# Fitting a minibinder to CheX

How can a small protein cover greasy side chains while satisfying the polar groups around them? This site on CheX, a chemotaxis protein from Brachyspira, mixes nonpolar I17, L73, M75, M95 and M113 with hydrogen-bonding N74, S87 and N102 and acidic E76, E91 and D112.

Target sequence: MFDLDVVNAFSKGTVVILKSYFNSNVGKGSIKIHRNANHVGGVIVFIGINGDLSGRLMFNMSKATAFKLASALNMESITVIDDMFISTIKEFVNMVAGSAINELSTKHIDLDMTPPAILMSDQLSMLERENDQILSICYKTELGEIFMNLIIFNQTPS

Starting binder, 65 residues with three helices: NMLPLIKLMLRLGNPPFGDERYKRIMRILRKLLKKYPDDPPIRKEIESLMREAERKYEKYIRRKQ

Computed backbone of the complex, before any changes:
Amino acid sequence: MFDLDVVNAFSKGTVVILKSYFNSNVGKGSIKIHRNANHVGGVIVFIGINGDLSGRLMFNMSKATAFKLASALNMESITVIDDMFISTIKEFVNMVAGSAINELSTKHIDLDMTPPAILMSDQLSMLERENDQILSICYKTELGEIFMNLIIFNQTPS
Amino acid sequence: NMLPLIKLMLRLGNPPFGDERYKRIMRILRKLLKKYPDDPPIRKEIESLMREAERKYEKYIRRKQ
Repeated sequence: MFDLDVVNAFSKGTVVILKSYFNSNVGKGSIKIHRNANHVGGVIVFIGINGDLSGRLMFNMSKATAFKLASALNMESITVIDDMFISTIKEFVNMVAGSAINELSTKHIDLDMTPPAILMSDQLSMLERENDQILSICYKTELGEIFMNLIIFNQTPS
Repeated sequence: NMLPLIKLMLRLGNPPFGDERYKRIMRILRKLLKKYPDDPPIRKEIESLMREAERKYEKYIRRKQ
């Protein structure tokens, strides 16, 4: 079960950052709750969430969108996968998670986060445990579609 | 507009402020100064953010020692 305060905190963090950079409307596409992701190719950046709940925040986008995001965040053209590209995509998720954690602290939900990790492939599939739910939000931007996936691990005793 | 982002980067405590965040902030702020050569209010705000970043970095360096 997804806590609305938690979902809103991560969604607001994402929208604030995306709107701040691109001076354009950031549109939400579909919101989905599902148990497995069949295909997530391109670029995945993710971070673990711990504390009052356990979960994962993942962003998925095409390589083309990731290059555009990295370029926007650096105010310079980024066209190759190098240390600058990787550090920039990781910093994006750090900023979203950090913003959400700060907001949730004011609501007495105390969370911490892990260092981010990045994966790149056309052939990735993300599989979660059967009891874990994935909330996915598609953000439609001038850079392309950016998918935010929030996974909350089921830790409630039966 | 990159200024709200810079303010966020300066205020986030997780992960802690360190070498990489400082370098990124200063790089972007220097680019913003070049973008606004004839706008004193924006240049003043950029310079103020640069001083804030420098103060946070000095504090980080002192703890590291």

All structures and changes in binding described here are computed predictions, with no laboratory measurement behind them. Each variant is built on and compared with the best design so far, and every mutation is in the binder.

## Helix 1 and its flanking loops

What does N1M+L5V+L8W+P15Q do to the starting design? It brings a large predicted loss. L8 rests against target I17, while the bulkier W8 also reaches V16, M95 and S99. Binder V5 keeps target M95 and binder M1 stays peripheral, but Q15 gives up proline's contact with target N94, and N14 leaves target D112 and M113. Disturbing this loop may outweigh the tryptophan's reach, though no mutation is tested alone.

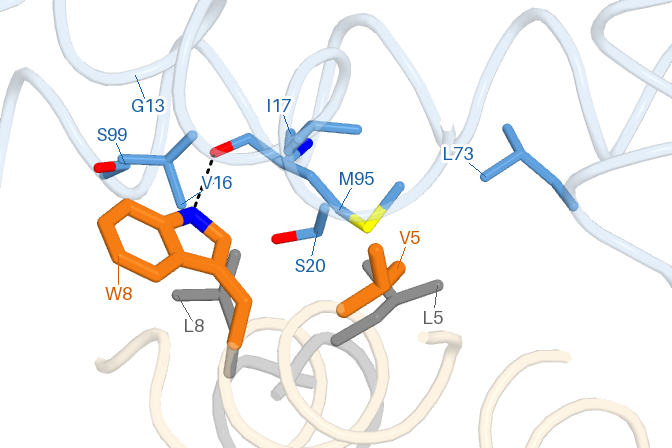
L8W and L5V near target V16, I17, M95 and S99, with old side chains gray, new ones orange and target residues blue. Dashes in these pictures mark polar contacts in a single prediction; the description keeps to bonds found in a majority of the models.

How does N1D+M9V, at the N-terminus and in helix 1, fare? It comes out ahead in the prediction and becomes the best design so far. Where N1 only grazes target S20 and Y21, D1 forms backbone-to-backbone hydrogen bonds with them. The smaller V9 still meets target M95, and binder R11 gains a backbone hydrogen bond to target N102. The helix may sit better, but either mutation could be responsible.

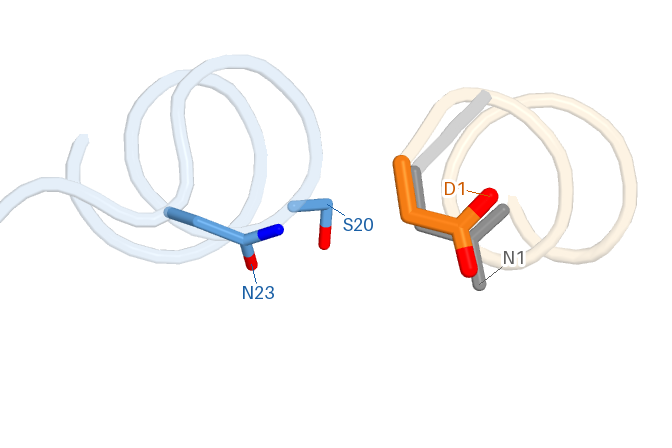
N1D beside target S20 and N23.

## Helix 2 and the loop leading into it

What happens with R24F+I28V in helix 2? Predicted affinity is lower. R24 hydrogen-bonds to target N74, S87 and T88, which phenylalanine cannot do; its ring lies against target L73, E91 and M95 instead. The shorter V28 loses the close fit of I28 against target N74 and M75, so both mutations may contribute.

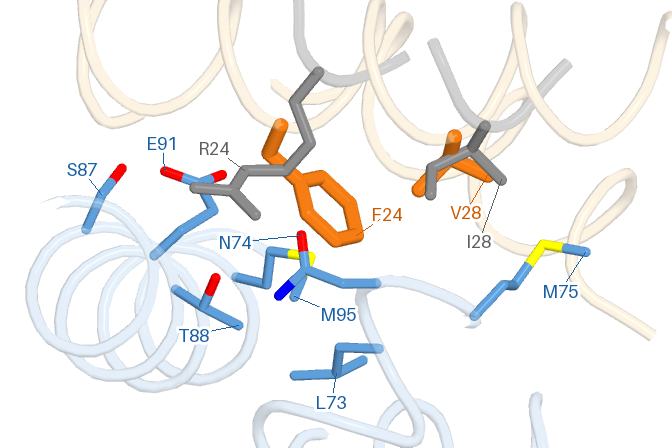
R24F and I28V among target L73, N74, M75, S87, T88 and E91.

Where does D1N+L8V+L12Y+R24Q land? It falls far behind in the prediction. Beforehand, D1 bonds to target S20 and Y21, L8 touches target I17, L12 covers target G98 and S99, and R24 holds its polar network. The variant cannot be placed reliably, so the fate of those contacts is unknown.

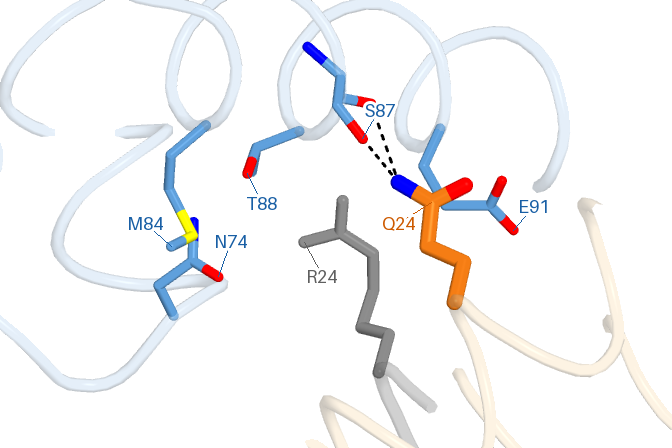
R24Q with target N74, S87, T88 and E91.

What is the effect of N14D alone, in the loop after helix 1? It is predicted to impair binding severely. Both side chains touch target M113, but aspartate puts a negative charge near target D112, making repulsion a plausible cause in this design. The backbone bonds to target Y21 and N102 also disappear.

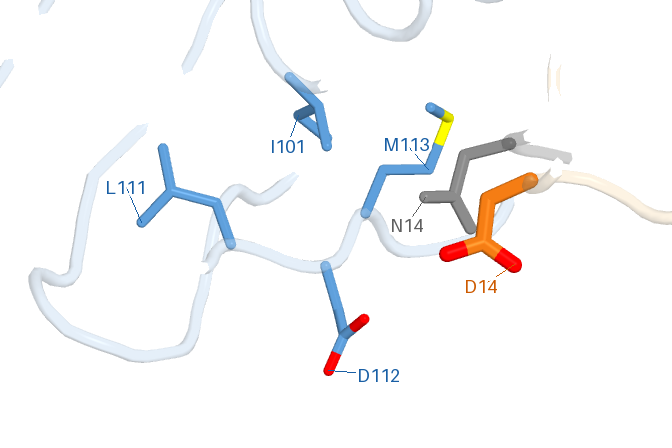
N14D near target D112 and M113.

How does I28V behave by itself? The result is a predicted loss. Valine, one carbon shorter, still contacts target N74 and M75, yet binder D1 loses its bond to target Y21 and binder L5 leaves target M95. A small change in helix 2 may therefore shift helix 1.

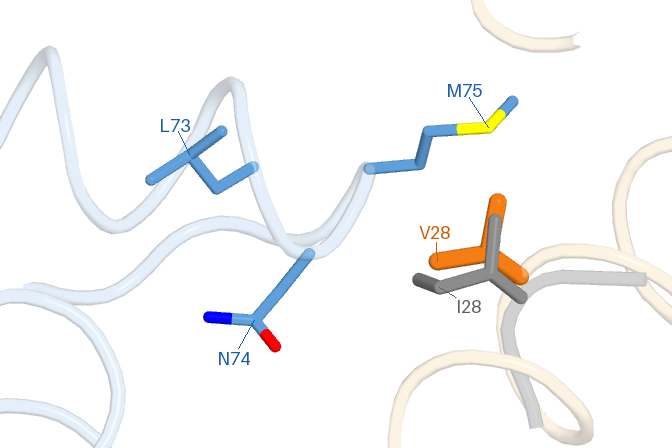
I28V beside target L73, N74 and M75.

What about R24F+Y60W, in helices 2 and 3? This pair comes out behind in the prediction. F24 again trades arginine's hydrogen bonds for packing, here against target L73 and E91. Neither residue at binder position 60 holds a lasting contact with CheX, so F24 is the likelier cause, although an indirect effect of W60 remains possible.

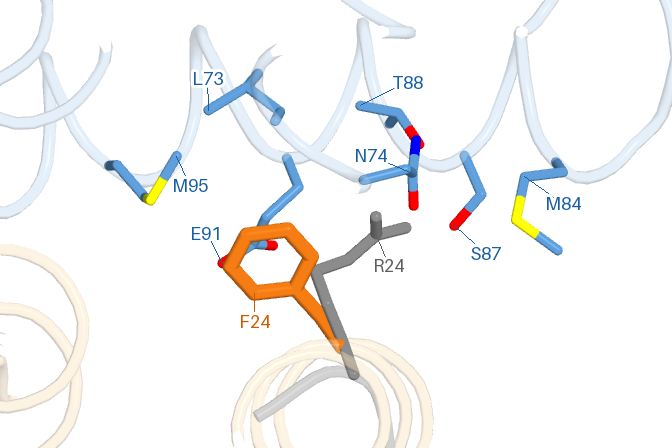
R24F among target L73, N74, S87, T88 and E91.

Which way does D1S+R24L go? It is predicted to diminish binding. S1 lacks the backbone bonds of D1 to target S20 and Y21, while L24 touches target S87 and E91 without replacing arginine's hydrogen bonds. New contacts elsewhere, including binder N14 with target D112, apparently do not compensate.

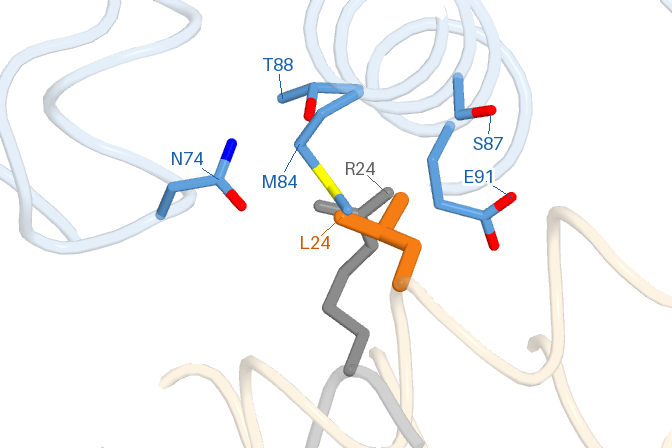
R24L with target N74, S87, T88 and E91.

## Across the binding face

What follows from R11K+L12I+P15I+K35L, spanning helix 1, the loop and helix 2? Predicted affinity is much lower. K11 loses the backbone bond to target N102, and I12 shifts from target G98 and S99 to M95 and G98. I15 keeps proline's partners, and binder position 35 remains marginal. Branched isoleucines may reshape the loop, but their effects are not isolated.

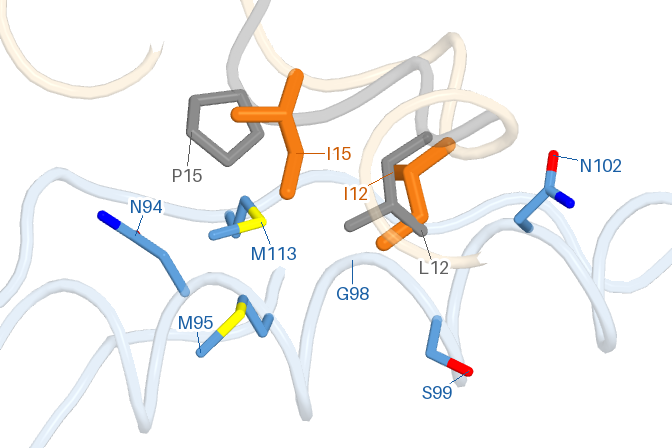
L12I and P15I near target N94, M95, G98, S99 and M113.

How does the binder respond to D1L+L5Q+L12E+I28Q? The predicted loss is large, and no dependable arrangement of the complex emerges. Beforehand, L5 sits against target I17, Y21 and M95, L12 against target G98 and S99, and I28 against target N74 and M75. Polar replacements are probably costly to bury there, because they must shed water.

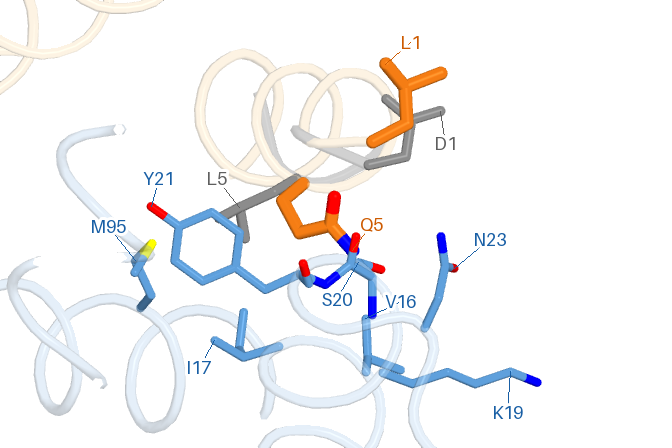
L5Q and D1L, laid onto the earlier design's pose, near target I17, S20, Y21 and M95.

What does G13P+F17N+R24F+R43V, in the loop and helices 2 and 3, produce? It gives a predicted gain, and all four mutations are carried forward. G13 only brushes target N102, whereas P13 nestles against G98 and N102, and binder P16 gains target M113. F24 meets target L73 and E91, while binder positions 17 and 43 have no persistent partner before or after. Since the earlier R24F variants fall behind, stiffening of the loop by proline is an attractive explanation, though an unproven one.

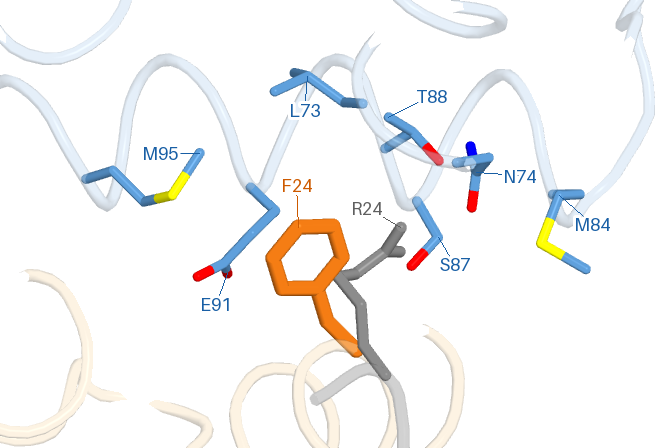
R24F surrounded by target L73, N74, S87, T88, E91 and M95.

## Side chains of the loop and its neighboring helices

What does P13K do in the loop? Predicted affinity drops. Lysine makes a salt bridge with target D112 and a backbone hydrogen bond to target N102, but gives up proline's packing against G98 and N102. The ring's fit and rigidity seem to be worth more than that charge pair.

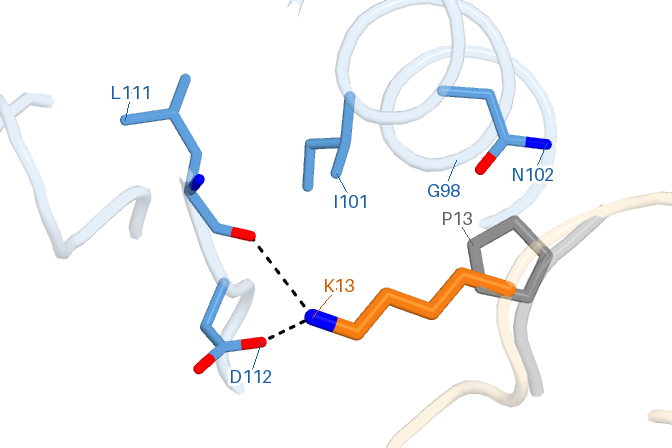
P13K near target G98, N102 and D112.

How does L8H in helix 1 compare? Predicted binding is essentially unchanged, and L8 stays. Histidine keeps leucine's contact with target V16 and adds a hydrogen bond to target S99, which may only repay the cost of taking a polar ring out of water.

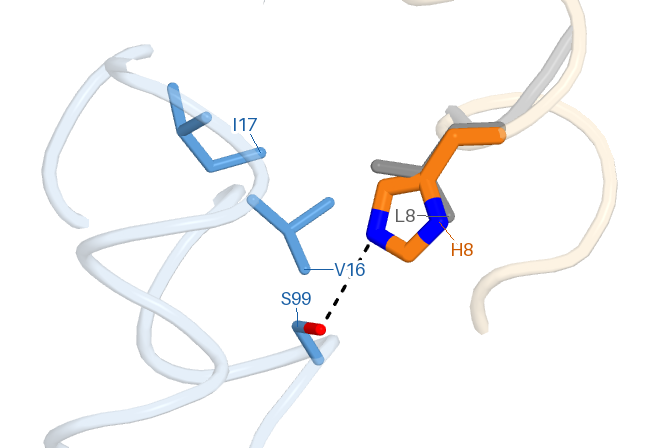
L8H beside target V16, I17 and S99.

What comes of R21N in helix 2? It is predicted to impair binding. Arginine forms a salt bridge with target E91; asparagine still touches and hydrogen-bonds to that residue, but is shorter and neutral. This suggests that charge pairing matters here, though several other contacts also shift.

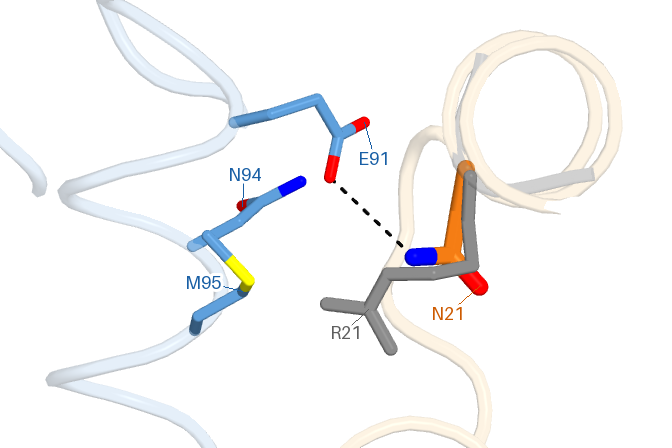
R21N with target E91, N94 and M95.

And what of P16G in the loop? It comes out far behind in the prediction. P16 lies across target M113, T114 and P115, while glycine merely skims target N94. Removing the ring takes away both a packing surface and a backbone restraint, and probably both count.

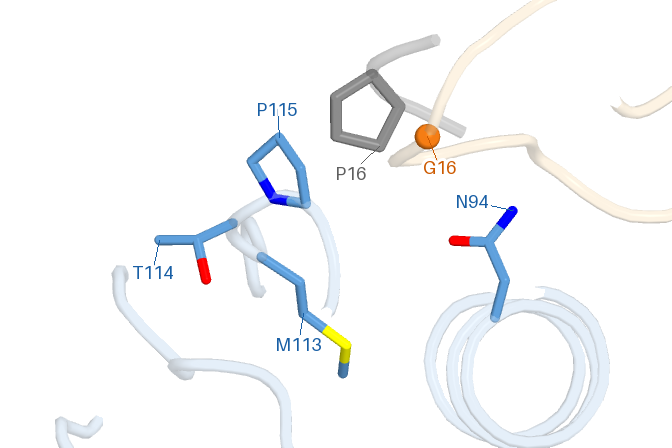
P16G near target N94, M113, T114 and P115.

Where does D1E+L8I+R27K+L32I leave the design? Predicted affinity falls sharply, although each mutation preserves its chemical class. In helix 2, K27 keeps the hydrogen bond to target N74 but loses arginine's packing against target M84. I8 and I32 retain target V16 and M75 respectively, and binder position 1 is by now peripheral with either residue. These modest differences do not explain the size of the loss.

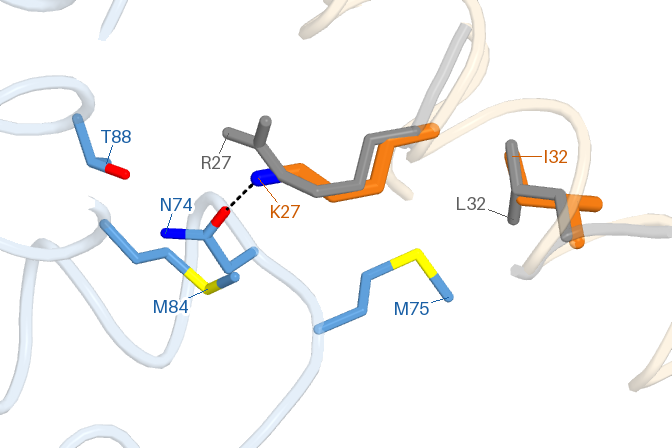
R27K and L32I beside target N74, M75 and M84.

What is the result of R11L+P15D+E20D+R27S? It is predicted to diminish binding greatly, and the binder's position becomes uncertain. The original residues engage target N102, N94, S87 and N74 respectively, with R27 also covering target M84. Shorter side chains in helix 2 may fail to reach, and the loop may loosen without P15, but the causes cannot be separated.

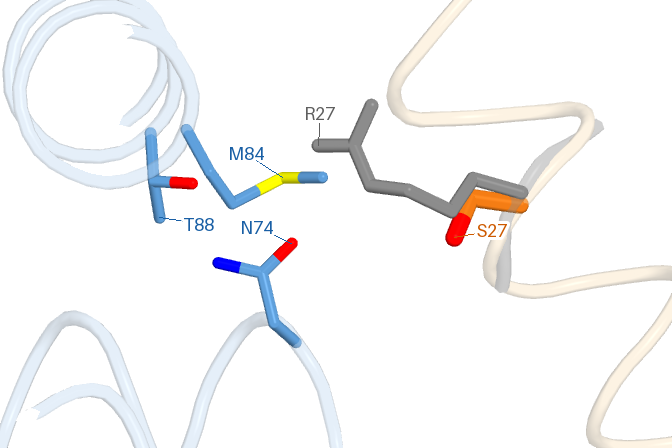
R27S with target N74, M84 and T88.

What does N14D do in the current loop? This time it is predicted to improve binding, and it is kept. N14 now hardly reaches target M113, and D14 has no stable partner, so contacts do not explain the gain. The loop containing P13 may hold the charge away from target D112, which would account for the absence of the earlier penalty.

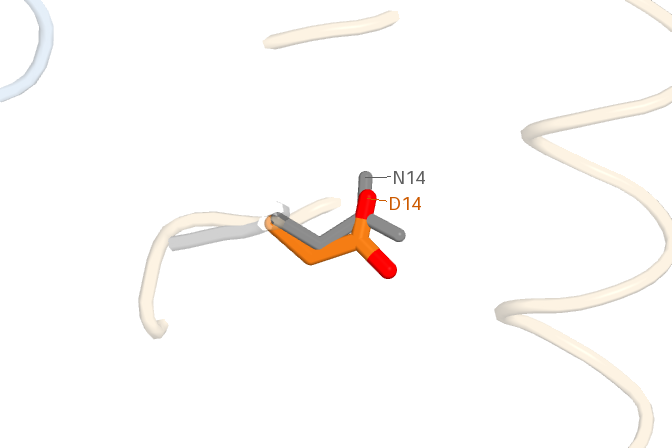
N14D, with no target residue close enough to be drawn.

How does P15M+P16F+F24K+L32V, in the loop and helix 2, turn out? It brings a large predicted loss. M15 leaves target N94 for I101 and M113, and F16 adds target N94 and P116 to proline's partners. K24 swaps packing against target L73 and E91 for hydrogen bonds to S87 and T88, while V32 keeps target M75. Losing both prolines may cost more in loop shape than the added contacts return.

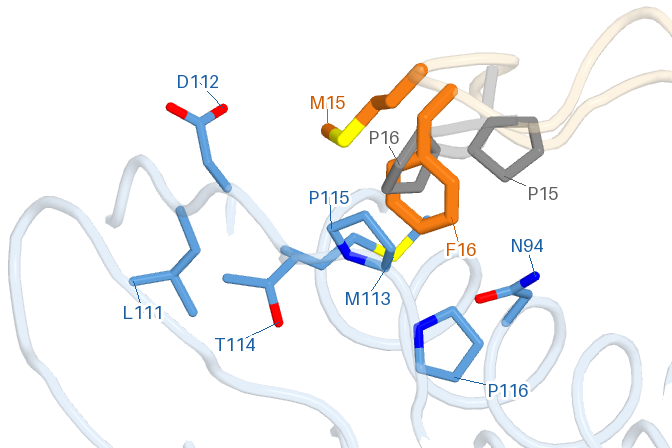
P16F and P15M near target N94, M113, T114, P115 and P116.

## The whole interface

The best design overall carries N1D+M9V+G13P+N14D+F17N+R24F+R43V. It comes out far ahead of the start in the prediction, with a confidently modelled interface.

Final sequence: DMLPLIKLVLRLPDPPNGDERYKFIMRILRKLLKKYPDDPPIVKEIESLMREAERKYEKYIRRKQ

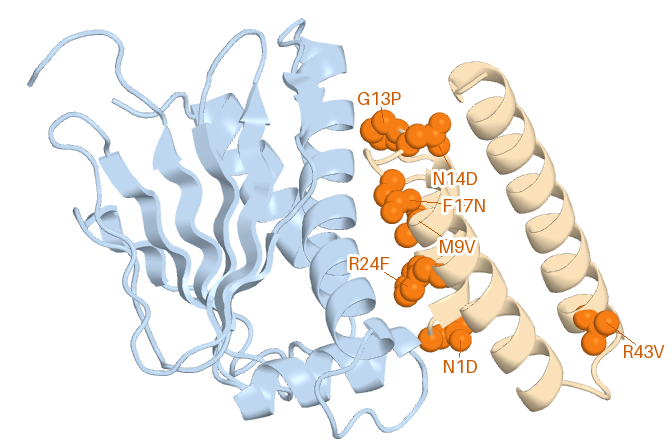
The final complex, with the target pale blue, the binder pale orange and side chains that differ from the start as orange spheres.

The predictions favor a nonpolar face along helix 1 and just beyond it, with binder M2, L5, L8, V9 and L12 covering target V16, I17, L73, M75 and M95. Histidine is tolerated at binder position 8. In the loop they favor prolines: P13 against target G98 and N102, P15 against target N94, and P16 across target M113 to P115. Single mutations support P13 and P16, whereas the evidence for P15 comes only from combinations.

On helix 2, they favor positive R21 opposite target E91 and the full bulk of I28 beside target N74. Binder E20, R27, K31 and L32 complete this face, meeting target S87, M84, E76 and M75 respectively. Binder F24 and D14 are favored only in designs with the P13 loop, so they should be judged in context.

The predictions argue against replacing the loop prolines, making several nonpolar contact residues polar at once, placing an acid close to target D112, or assuming that a larger side chain helps simply because it touches more of the target.